Target: Toxin-antitoxin system YwqK family antitoxin, from Flavobacteriales bacterium

Target sequence: MKDNSQNRYSKDEVVASNDGITCLKSDNKQLNGLVYSTYVNGQLQYEGNYRDGKRDGLVRWWSESGQLMTEGNYKDGKLDGLWSFWDENAQLNSEVSYKDGIEDGLCREWYVNGKLEEETYYKGGKKDGLFRSWSENGQLNSEVNYKGGKEDGLHSYWSENGQLLYERNYKDGKRDGLVRWWFENGQLKRESNYKDGKEEGLQRSWHENGQFKAEENYKDGEQVSEKRWDEEGNLINDETHFD

Starting binder: MEEEEERERRRRRREKRRELRKLFIQAMESGSDSAAEYALRAFFSVFPDFARVLRKLKKFLRRR

Computed backbone of the complex, before any changes:
């Protein structure tokens, strides 16, 4: 049987110095081994590994009922790799990837019903890469790419029934390019052009019955002209706005 | 309009959960088992007042 070669200490046997190095109280030497703590009822609460006084290796946290709630690793005192979080019912709640103490890589979160809620990529603590979210019924709800913490590219959004509700192009976190909306019945509702977060150029819209509703032109976020039709197809407004 | 408000509310809730997770890790690293337990319980519960929870945790951790 493999004897655990690392020493095991209660939290009361160790002390952290001002510079963040954990030492054994008995001889004041840098800690090498496992530190644990318990609840008042005697159940294990925490176990953490140390090397040369710094957190290094596996860390675990339990609830008072004995359920593993958190598990992850440290490397040279910093969060490293995958950290997992479970609820009291042993259902996986979240997974977070770390590098050098900072979110880096894939992060996932789940609903209590066990279905995936969100999937996000991080780089240096900021969203970077694909983002997806789902409704509680498992339907894909949102999808967009991030760069440097800001939306970049096409953002698609669906209803809980799977109906595409909008597609919006983003650049540096602002609407830029084509933007479309749909009615819940699947008919195109509005098609707009944006530049640097403001309406620019042609905007078109339709009535819920599919008949053409309006054609508008914008300059720097201001409407400069419009034509409008009623649900029977009759032109009901035709205006040009002068500054 | 309702869809954008709902999306924003879900986004804000997710951000608050992320912040509570960070505070749990901070409490665990500080050696404050009671603060870590409080943060973890808050993380899994539906608290109506996240601001109050966050202020309480930050105040407690500051004393460490």
């Amino acid at each position: 049987m493999k004897d655990n070669s690392q020493n095991r200490y209660s939290k009361d046997e160790v002390v952290a110095s001002n510079d963040g190095i954990t030492c054994l109280k008995s001889d004041n030497k840098q800690l090498n081994g496992l530190v644990y703590s318990t609840y008042v009822n005697g159940q294990l609460q925490y176990e953490g590994n140390y090397r040369d006084g710094k957190r290094d290796g596996l860390v675990r946290w339990w609830s008072e009922s004995g359920q593993l709630m958190t598990e992850g690793n440290y490397k040279d005192g910093k969060l490293d790799g995958l950290w997992s979080f479970w609820d009291e019912n042993a259902q996986l709640n979240s997974e977070v990837s770390y590098k050098d103490g900072i979110e880096d890589g894939l992060c996932r979160e789940w609903y209590v019903n066990g279905k995936l809620e969100e999937e996000t990529y991080y780089k240096g603590g900021k969203k970077d890469g694909l983002f997806r979210s789902w409704s509680e019924n498992g339907q894909l709800n949102s999808e967009v790419n991030y760069k440097g913490g800001k939306e970049d590219g096409l953002h698609s959004y669906w209803s809980e029934n799977g109906q595409l509700l909008y597609e919006r192009n983003y650049k540096d976190g602002k609407r830029d390019g084509l933007v479309r909306w749909w009615f819940e019945n699947g008919q195109l509702k509005r098609e707009s052009n944006y530049k640097d977060g403001k309406e620019e150029g042609l905007q078109r819209s339709w009535h819920e019955n599919g008949q053409f509703k309006a054609e508008e032109n914008y300059k720097d976020g201001e409407q400069v002209s419009e034509k409008r039709w009623d649900e029977e197809g009759n032109l009901i407004n035709d205006e040009t706005h002068f500054d | 309009m309702e869809e954008e408000e709902e999306r924003e509310r879900r986004r804000r809730r997710r951000e608050k959960r992320r912040e509570l997770r960070k505070l749990f890790i901070q409490a665990m690293e500080s050696g404050s088992d009671s603060a870590a337990e409080y943060a973890l319980r808050a993380f899994f519960s539906v608290f109506p007042d996240f601001a109050r929870v966050l202020r309480k945790l930050k105040k407690f951790l500051r004393r460490r």

All structures and binding outcomes here are computed predictions, with no affinity measurements behind them.

## Round 1

Binder Arg17 was changed to Asn and Glu29 to Tyr. In the first helix, Arg17 had formed salt bridges with target Glu109 and Glu117, while Glu29 had packed against and hydrogen-bonded to target Arg55 and Tyr74.

Predicted binding was greatly reduced, and the starting design remained the baseline. The binder could not be placed reliably. Lost charge pairing or crowding by the new ring may have contributed.

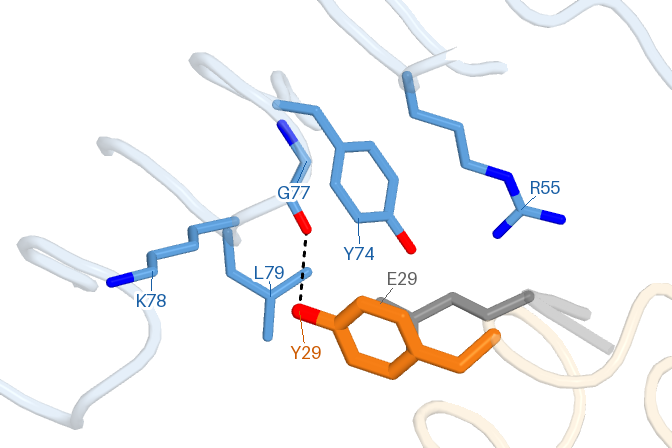
Glu29 to Tyr near target Arg55 and Tyr74, with the old side chain gray, the new one orange and target residues blue. The close-ups each come from a single predicted structure, whose polar contacts are dashed; a bond that most other predictions lack is treated as absent in the text.

## Round 2

Binder Ile25, which had rested on target Leu79, became Gln. In the second helix, Glu37, which had packed against and hydrogen-bonded to target Tyr39, became Ile.

The pair reduced predicted binding and was dropped. Gln25 still touched Leu79 and bonded to the target's Gly101 backbone, while Ile37 moved to target Trp61. Binder Met28 lost target Tyr46 and Val59, so a polar residue at 25 may have unsettled the neighboring hydrophobic packing.

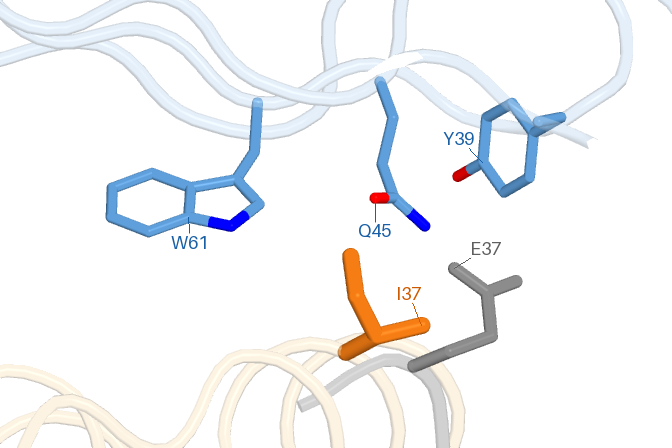
Glu37 to Ile, with target Tyr39, Gln45 and Trp61.

## Round 3

The changes were binder Arg10 to Gln and Phe43 to Ala. Arg10 had hydrogen-bonded to target Asn141, and Phe43 had lain against target Asn93.

Predicted binding was essentially unchanged, so the baseline stood. Neither new residue held a steady contact. Both original contacts seemed dispensable, although new packing of binder Ile25 on target Trp83 and binder Leu40 on target Trp61 may have compensated.

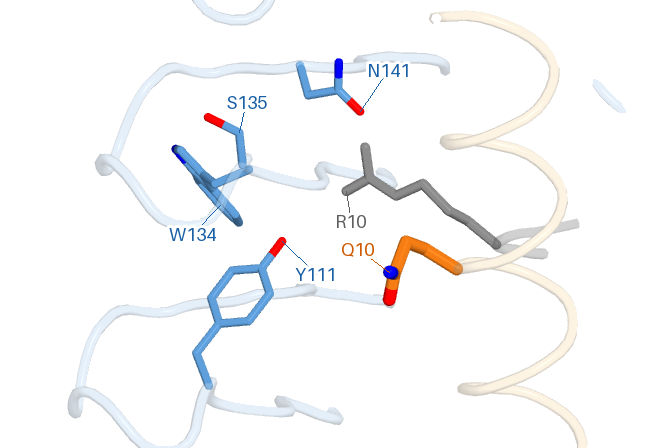
Arg10 to Gln, with target Tyr111, Trp134 and Asn141.

## Round 4

Binder Glu4, salt-bridged to target Arg168, was changed to Asp. Arg18, which had paired with target Glu103 and both packed on and hydrogen-bonded to target Tyr122, was changed to Asn.

This left predicted binding about the same, and neither change was kept. Asp4 preserved the salt bridge with a shorter acid. Asn18 only grazed target Glu109, suggesting that the arginine's contacts were not essential.

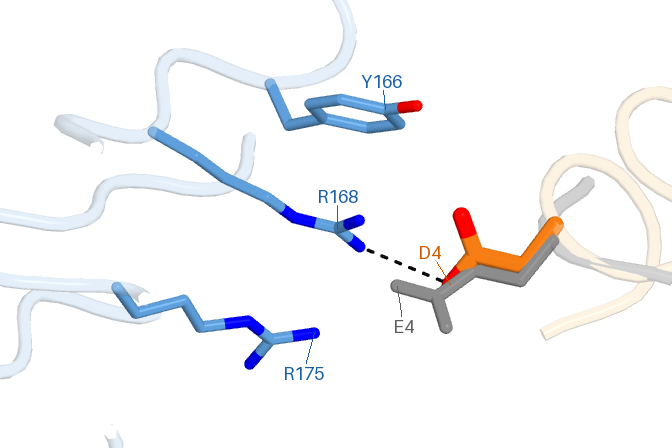
Glu4 to Asp, with target Tyr166, Arg168 and Arg175.

## Round 5

Binder Glu4 went to Ala and Arg21 to Glu. Glu4 had paired with target Arg168; Arg21 had lain across target Phe85 and Val96 and formed a salt bridge with Glu109.

A large reduction in predicted binding ruled the pair out. No dependable pose emerged. Reversing the charge beside Glu109 was a plausible cause, but Ala4 also removed a salt bridge.

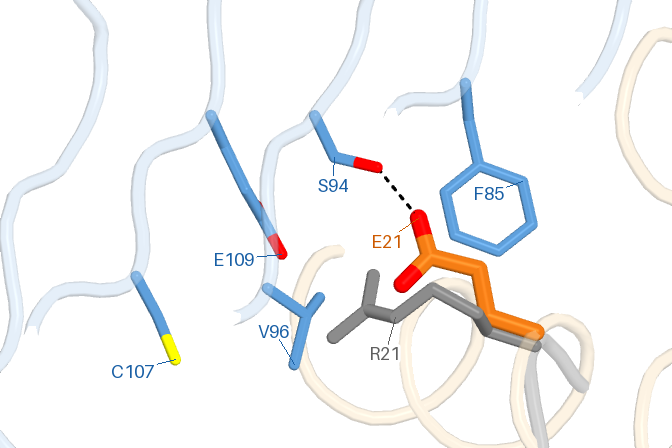
Arg21 to Glu, with target Phe85, Val96 and Glu109.

## Round 6

Binder Arg18, the partner of target Glu103 and Tyr122, became Asp, and Ile25, which had touched target Leu79, became Leu.

Predicted binding was reduced, and the baseline was retained. Leu25 kept Leu79 and added target Trp83, but Asp18 sat close to target Glu109. Since neutral Asn18 had been tolerated, repulsion between the acids seemed a likelier cause than losing arginine.

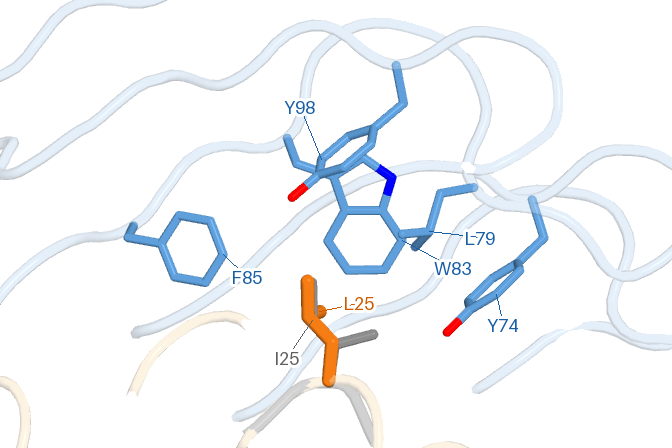
Ile25 to Leu, with target Leu79, Trp83 and Phe85.

## Round 7

Binder Glu29 was changed to Ile and Phe44 to Tyr. Glu29 had engaged target Arg55 and Tyr74, and Phe44, in the second helix, had packed on target Met69, Trp86, Asp87 and Asn93.

With predicted binding reduced, both were discarded. Tyr44 kept most of that packing and bonded to the Trp86 backbone. Ile29 could not hydrogen-bond to Tyr74, and binder Met28 also lost that ring, which may explain the decline.

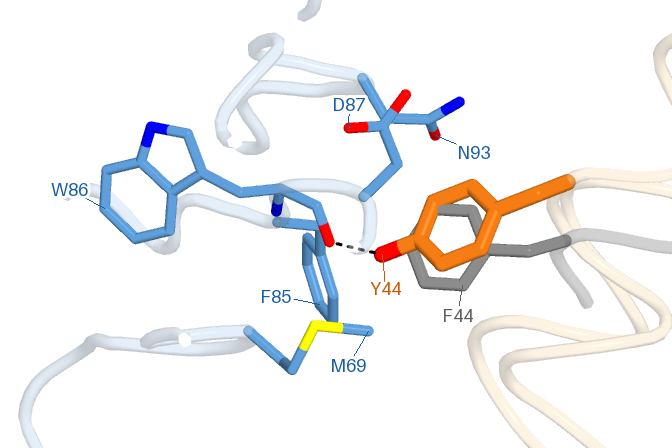
Phe44 to Tyr, with target Met69, Trp86, Asp87 and Asn93.

## Round 8

Binder Met28 became Ile and Phe44 became Gln. Met28 had nestled among target Tyr46, Val59, Trp61, Tyr74 and Trp83; Phe44 had covered target Met69, Trp86, Asp87 and Asn93.

These changes reduced predicted binding and were not adopted. Gln44 bonded to the Trp86 backbone and touched Asp87. Ile28 packed only on Tyr46 and Trp61, probably because its short, branched side chain lacked methionine's reach into the aromatic cluster.

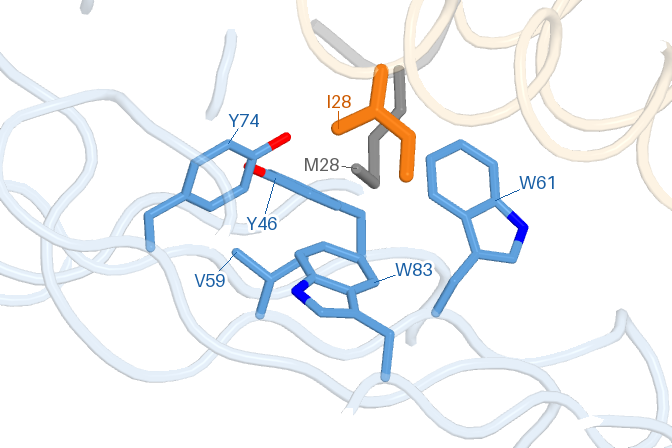
Met28 to Ile, with target Tyr46, Val59, Trp61, Tyr74 and Trp83.

## Round 9

This round changed binder Arg18 to Leu and Ile25 to Val. The old residues had contacted target Glu103 and Tyr122, and target Leu79, respectively.

Predicted binding was sharply reduced, leaving the baseline in place. The pose was too uncertain to interpret. Leucine may have suited the acidic surroundings poorly, or valine may have fallen short of Leu79.

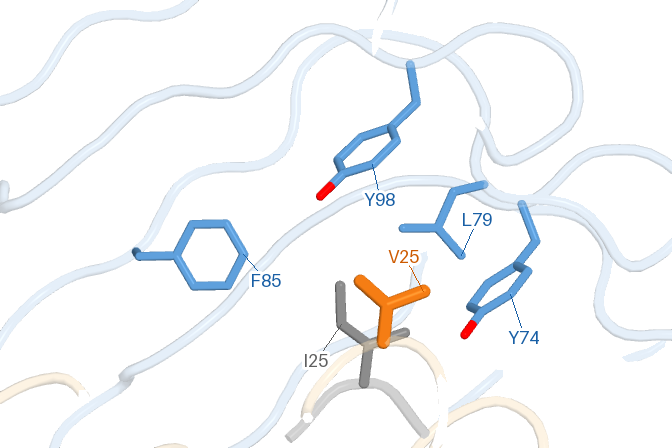
Ile25 to Val, with target Tyr74, Leu79 and Phe85.

## Round 10

Binder Glu29, previously against target Arg55 and Tyr74, went to Arg. Asp33, which had paired with target Lys11 and packed on Gln45 and Trp61, went to Ser.

The result was reduced predicted binding, and the pair was set aside. Arg29 merely brushed Arg55, Tyr74 and Gly77, while Ser33 kept only Trp61. Both changes removed acids near positive target residues, a likely cost.

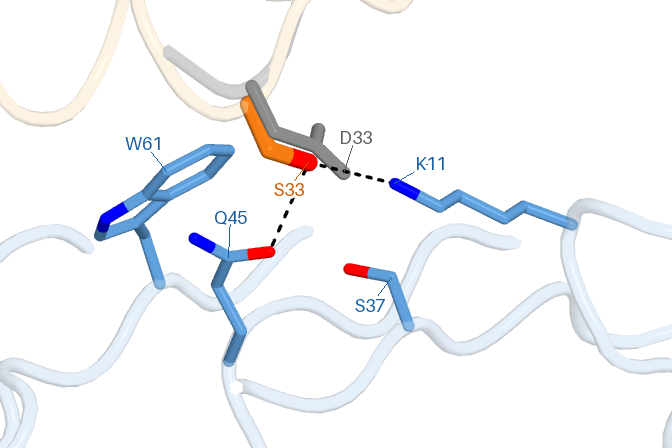
Asp33 to Ser, with target Lys11, Gln45 and Trp61.

## Round 11

Binder Glu29 was changed to Asp and Phe44 to His. Glu29 had leaned on target Arg55 and Tyr74, and Phe44 on target Met69, Trp86, Asp87 and Asn93.

Predicted binding was reduced, so the baseline held. Asp29 formed a salt bridge with Arg55 and still bonded to Tyr74, and His44 bonded to the Met69 and Trp86 backbones. However, Asp29 lacked glutamate's packing, and binder Met28 lost target Tyr46 and Tyr74. The added polar bonds apparently did not repay those losses.

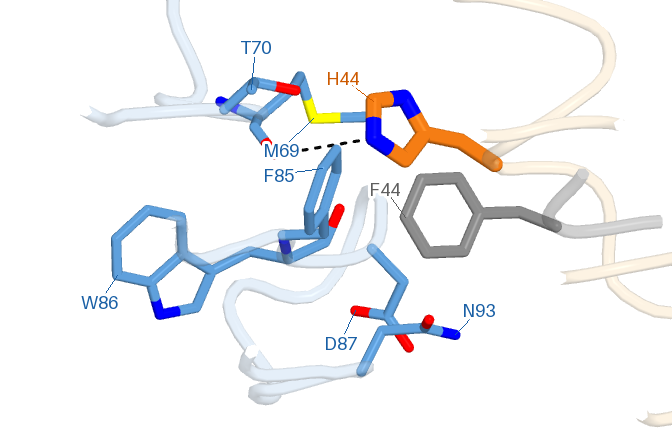
Phe44 to His, with target Met69, Trp86 and Asp87.

## Round 12

Binder Arg17, salt-bridged to target Glu109 and Glu117, became Lys. Val46, in a loop after the second helix and without a steady target contact, became Arg.

Predicted binding was improved, and this design became the baseline. Lys17 only grazed target Asn93, and Arg46 found no lasting partner, so the contacts did not explain the gain.

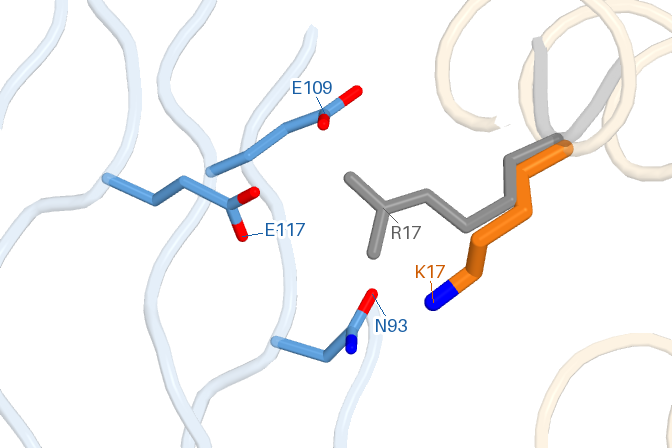
Arg17 to Lys, with target Asn93, Glu109 and Glu117.

## Round 13

Binder Phe43 was changed to Leu and Phe44 to Ala. Both rings had touched target Asn93, and Phe44 had also packed on Met69, Trp86 and Asp87.

Predicted binding was greatly improved, and both changes joined the baseline. Leu43 packed on target Phe85 and bonded through its backbone to Asn93. Ala44 touched Asp87 and made a backbone-to-backbone hydrogen bond with target Glu88. Binder Lys17 now paired with target Glu109 and bonded to Asn93 and Ser94. Smaller side chains may have let the helix end settle closer, though neither change could be credited alone.

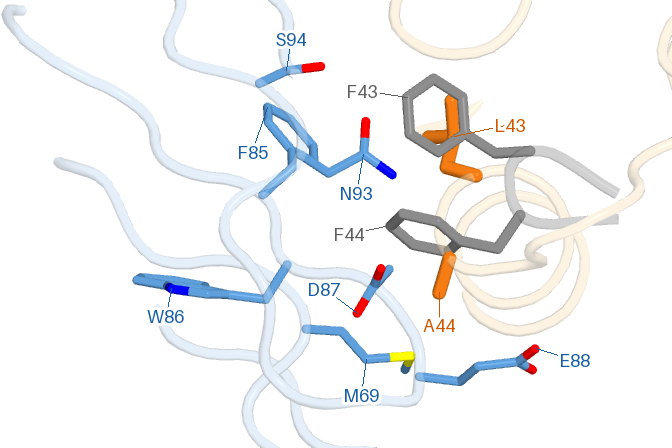
Phe43 to Leu and Phe44 to Ala, with target Phe85, Asp87, Glu88 and Asn93.

## Round 14

Binder Glu37, resting on target Tyr39, went to Ile, and Tyr38, which had no steady target contact, went to Phe.

Predicted binding was practically unchanged, and the round 13 baseline stayed. Ile37 packed on target Tyr39 and Trp61, while Phe38 remained unengaged. This tolerance hinted that Gln25 had caused the decline in round 2, although the baselines differed.

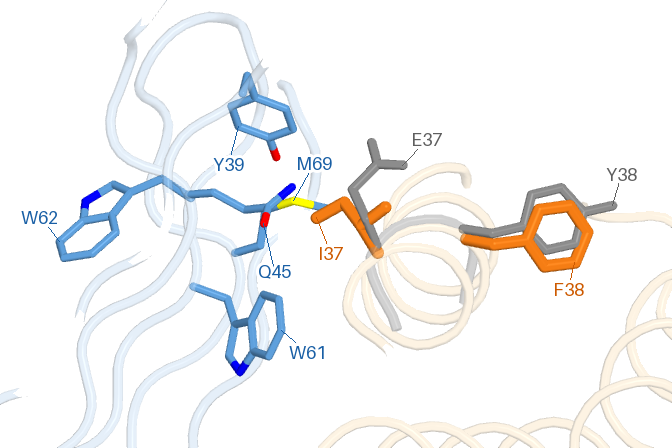
Glu37 to Ile and Tyr38 to Phe, with target Tyr39 and Trp61.

## Round 15

Binder Glu4 became Arg and Leu40 became Asp. Glu4 had paired with target Arg168, and Leu40 had sat among target Trp61, Met69, Thr70 and Phe85.

The pair was rejected, with predicted binding much reduced. Arg4 held no steady contact, and Asp40 kept only Met69. Losing the salt bridge and putting a charge on a largely hydrophobic surface could each have been costly.

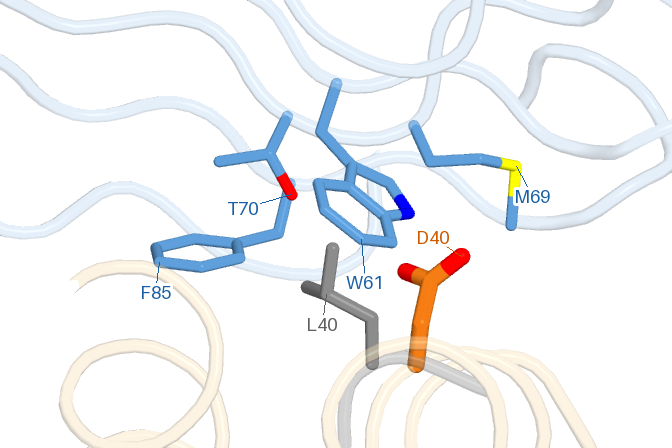
Leu40 to Asp, with target Trp61, Met69, Thr70 and Phe85.

## Round 16

Binder Met1, with no steady target contact, was changed to Gln. Leu40, packed on target Trp61, Met69, Thr70 and Phe85, was changed to Phe.

Predicted binding was strongly reduced, and the baseline stood. Gln1 stayed unengaged, making position 40 the likelier cause. Phe40 traded Thr70 and Phe85 for target Trp86 and Asp87, and binder Leu43 also lost Phe85. The ring seemed too bulky for the space leucine had filled.

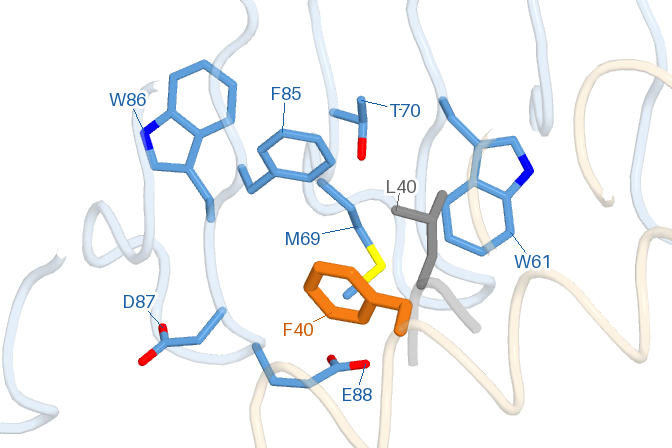
Leu40 to Phe, with target Trp61, Met69, Phe85 and Trp86.

## Round 17

Binder Phe24 went to Leu and Ala44 to Met. Phe24 had packed on target Trp61, Thr70 and Phe85; Ala44 had touched target Asp87 and bonded to the Glu88 backbone.

These changes greatly reduced predicted binding and were dropped. Leu24 kept only Phe85, while Met44 touched Asp87 and target Asn93 but lost the backbone bond. Less aromatic packing and renewed bulk at 44 may both have contributed.

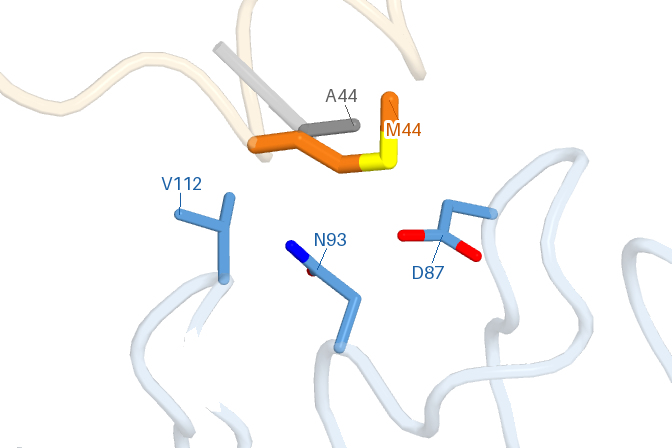
Ala44 to Met near target Asp87, Asn93 and Val112, with the old binder laid onto the new pose.

## The resulting design

The best design came from round 13, carrying Arg17 to Lys, Phe43 to Leu, Phe44 to Ala and Val46 to Arg. Its interface was modelled with confidence, and its predicted binding was greatly improved over the start.

Final binder: MEEEEERERRRRRREKKRELRKLFIQAMESGSDSAAEYALRALASRFPDFARVLRKLKKFLRRR

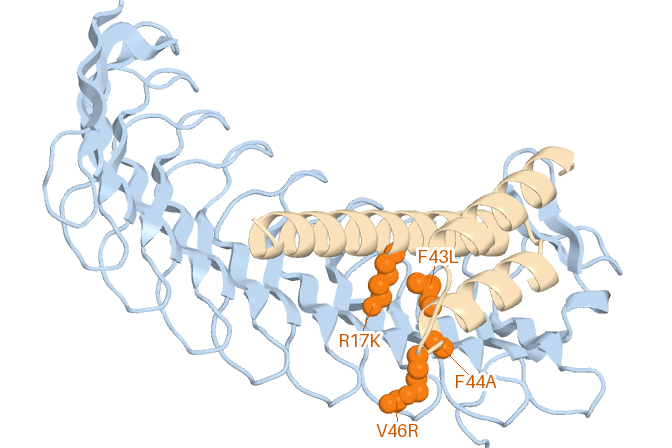
The whole final complex, with the target pale blue, the binder pale orange and side chains that differ from the start as orange spheres.

## What the predictions favor

Because changes came in pairs, these preferences are inferences. The predictions favor a closely fitted hydrophobic center on the binder: aromatic Phe24 and medium-sized Leu40 over target Trp61 and Phe85, flexible Met28 among target Trp61, Tyr74 and Trp83, and Ile25 against target Leu79. At the second helix's end, they favor Leu43 with a small Ala44, whose backbone meets target Glu88.

Around that center, they favor complementary charges: binder Lys17 and Arg21 facing target Glu109, an acid at 4 for target Arg168, Asp33 for target Lys11, and Glu29 against target Tyr74. Binder positions 10, 37 and 38 appear more forgiving. The predictions argue against acids at binder positions 18, 21 or 40, a ring at 40, bulk at 44, and giving up central packing for extra hydrogen bonds.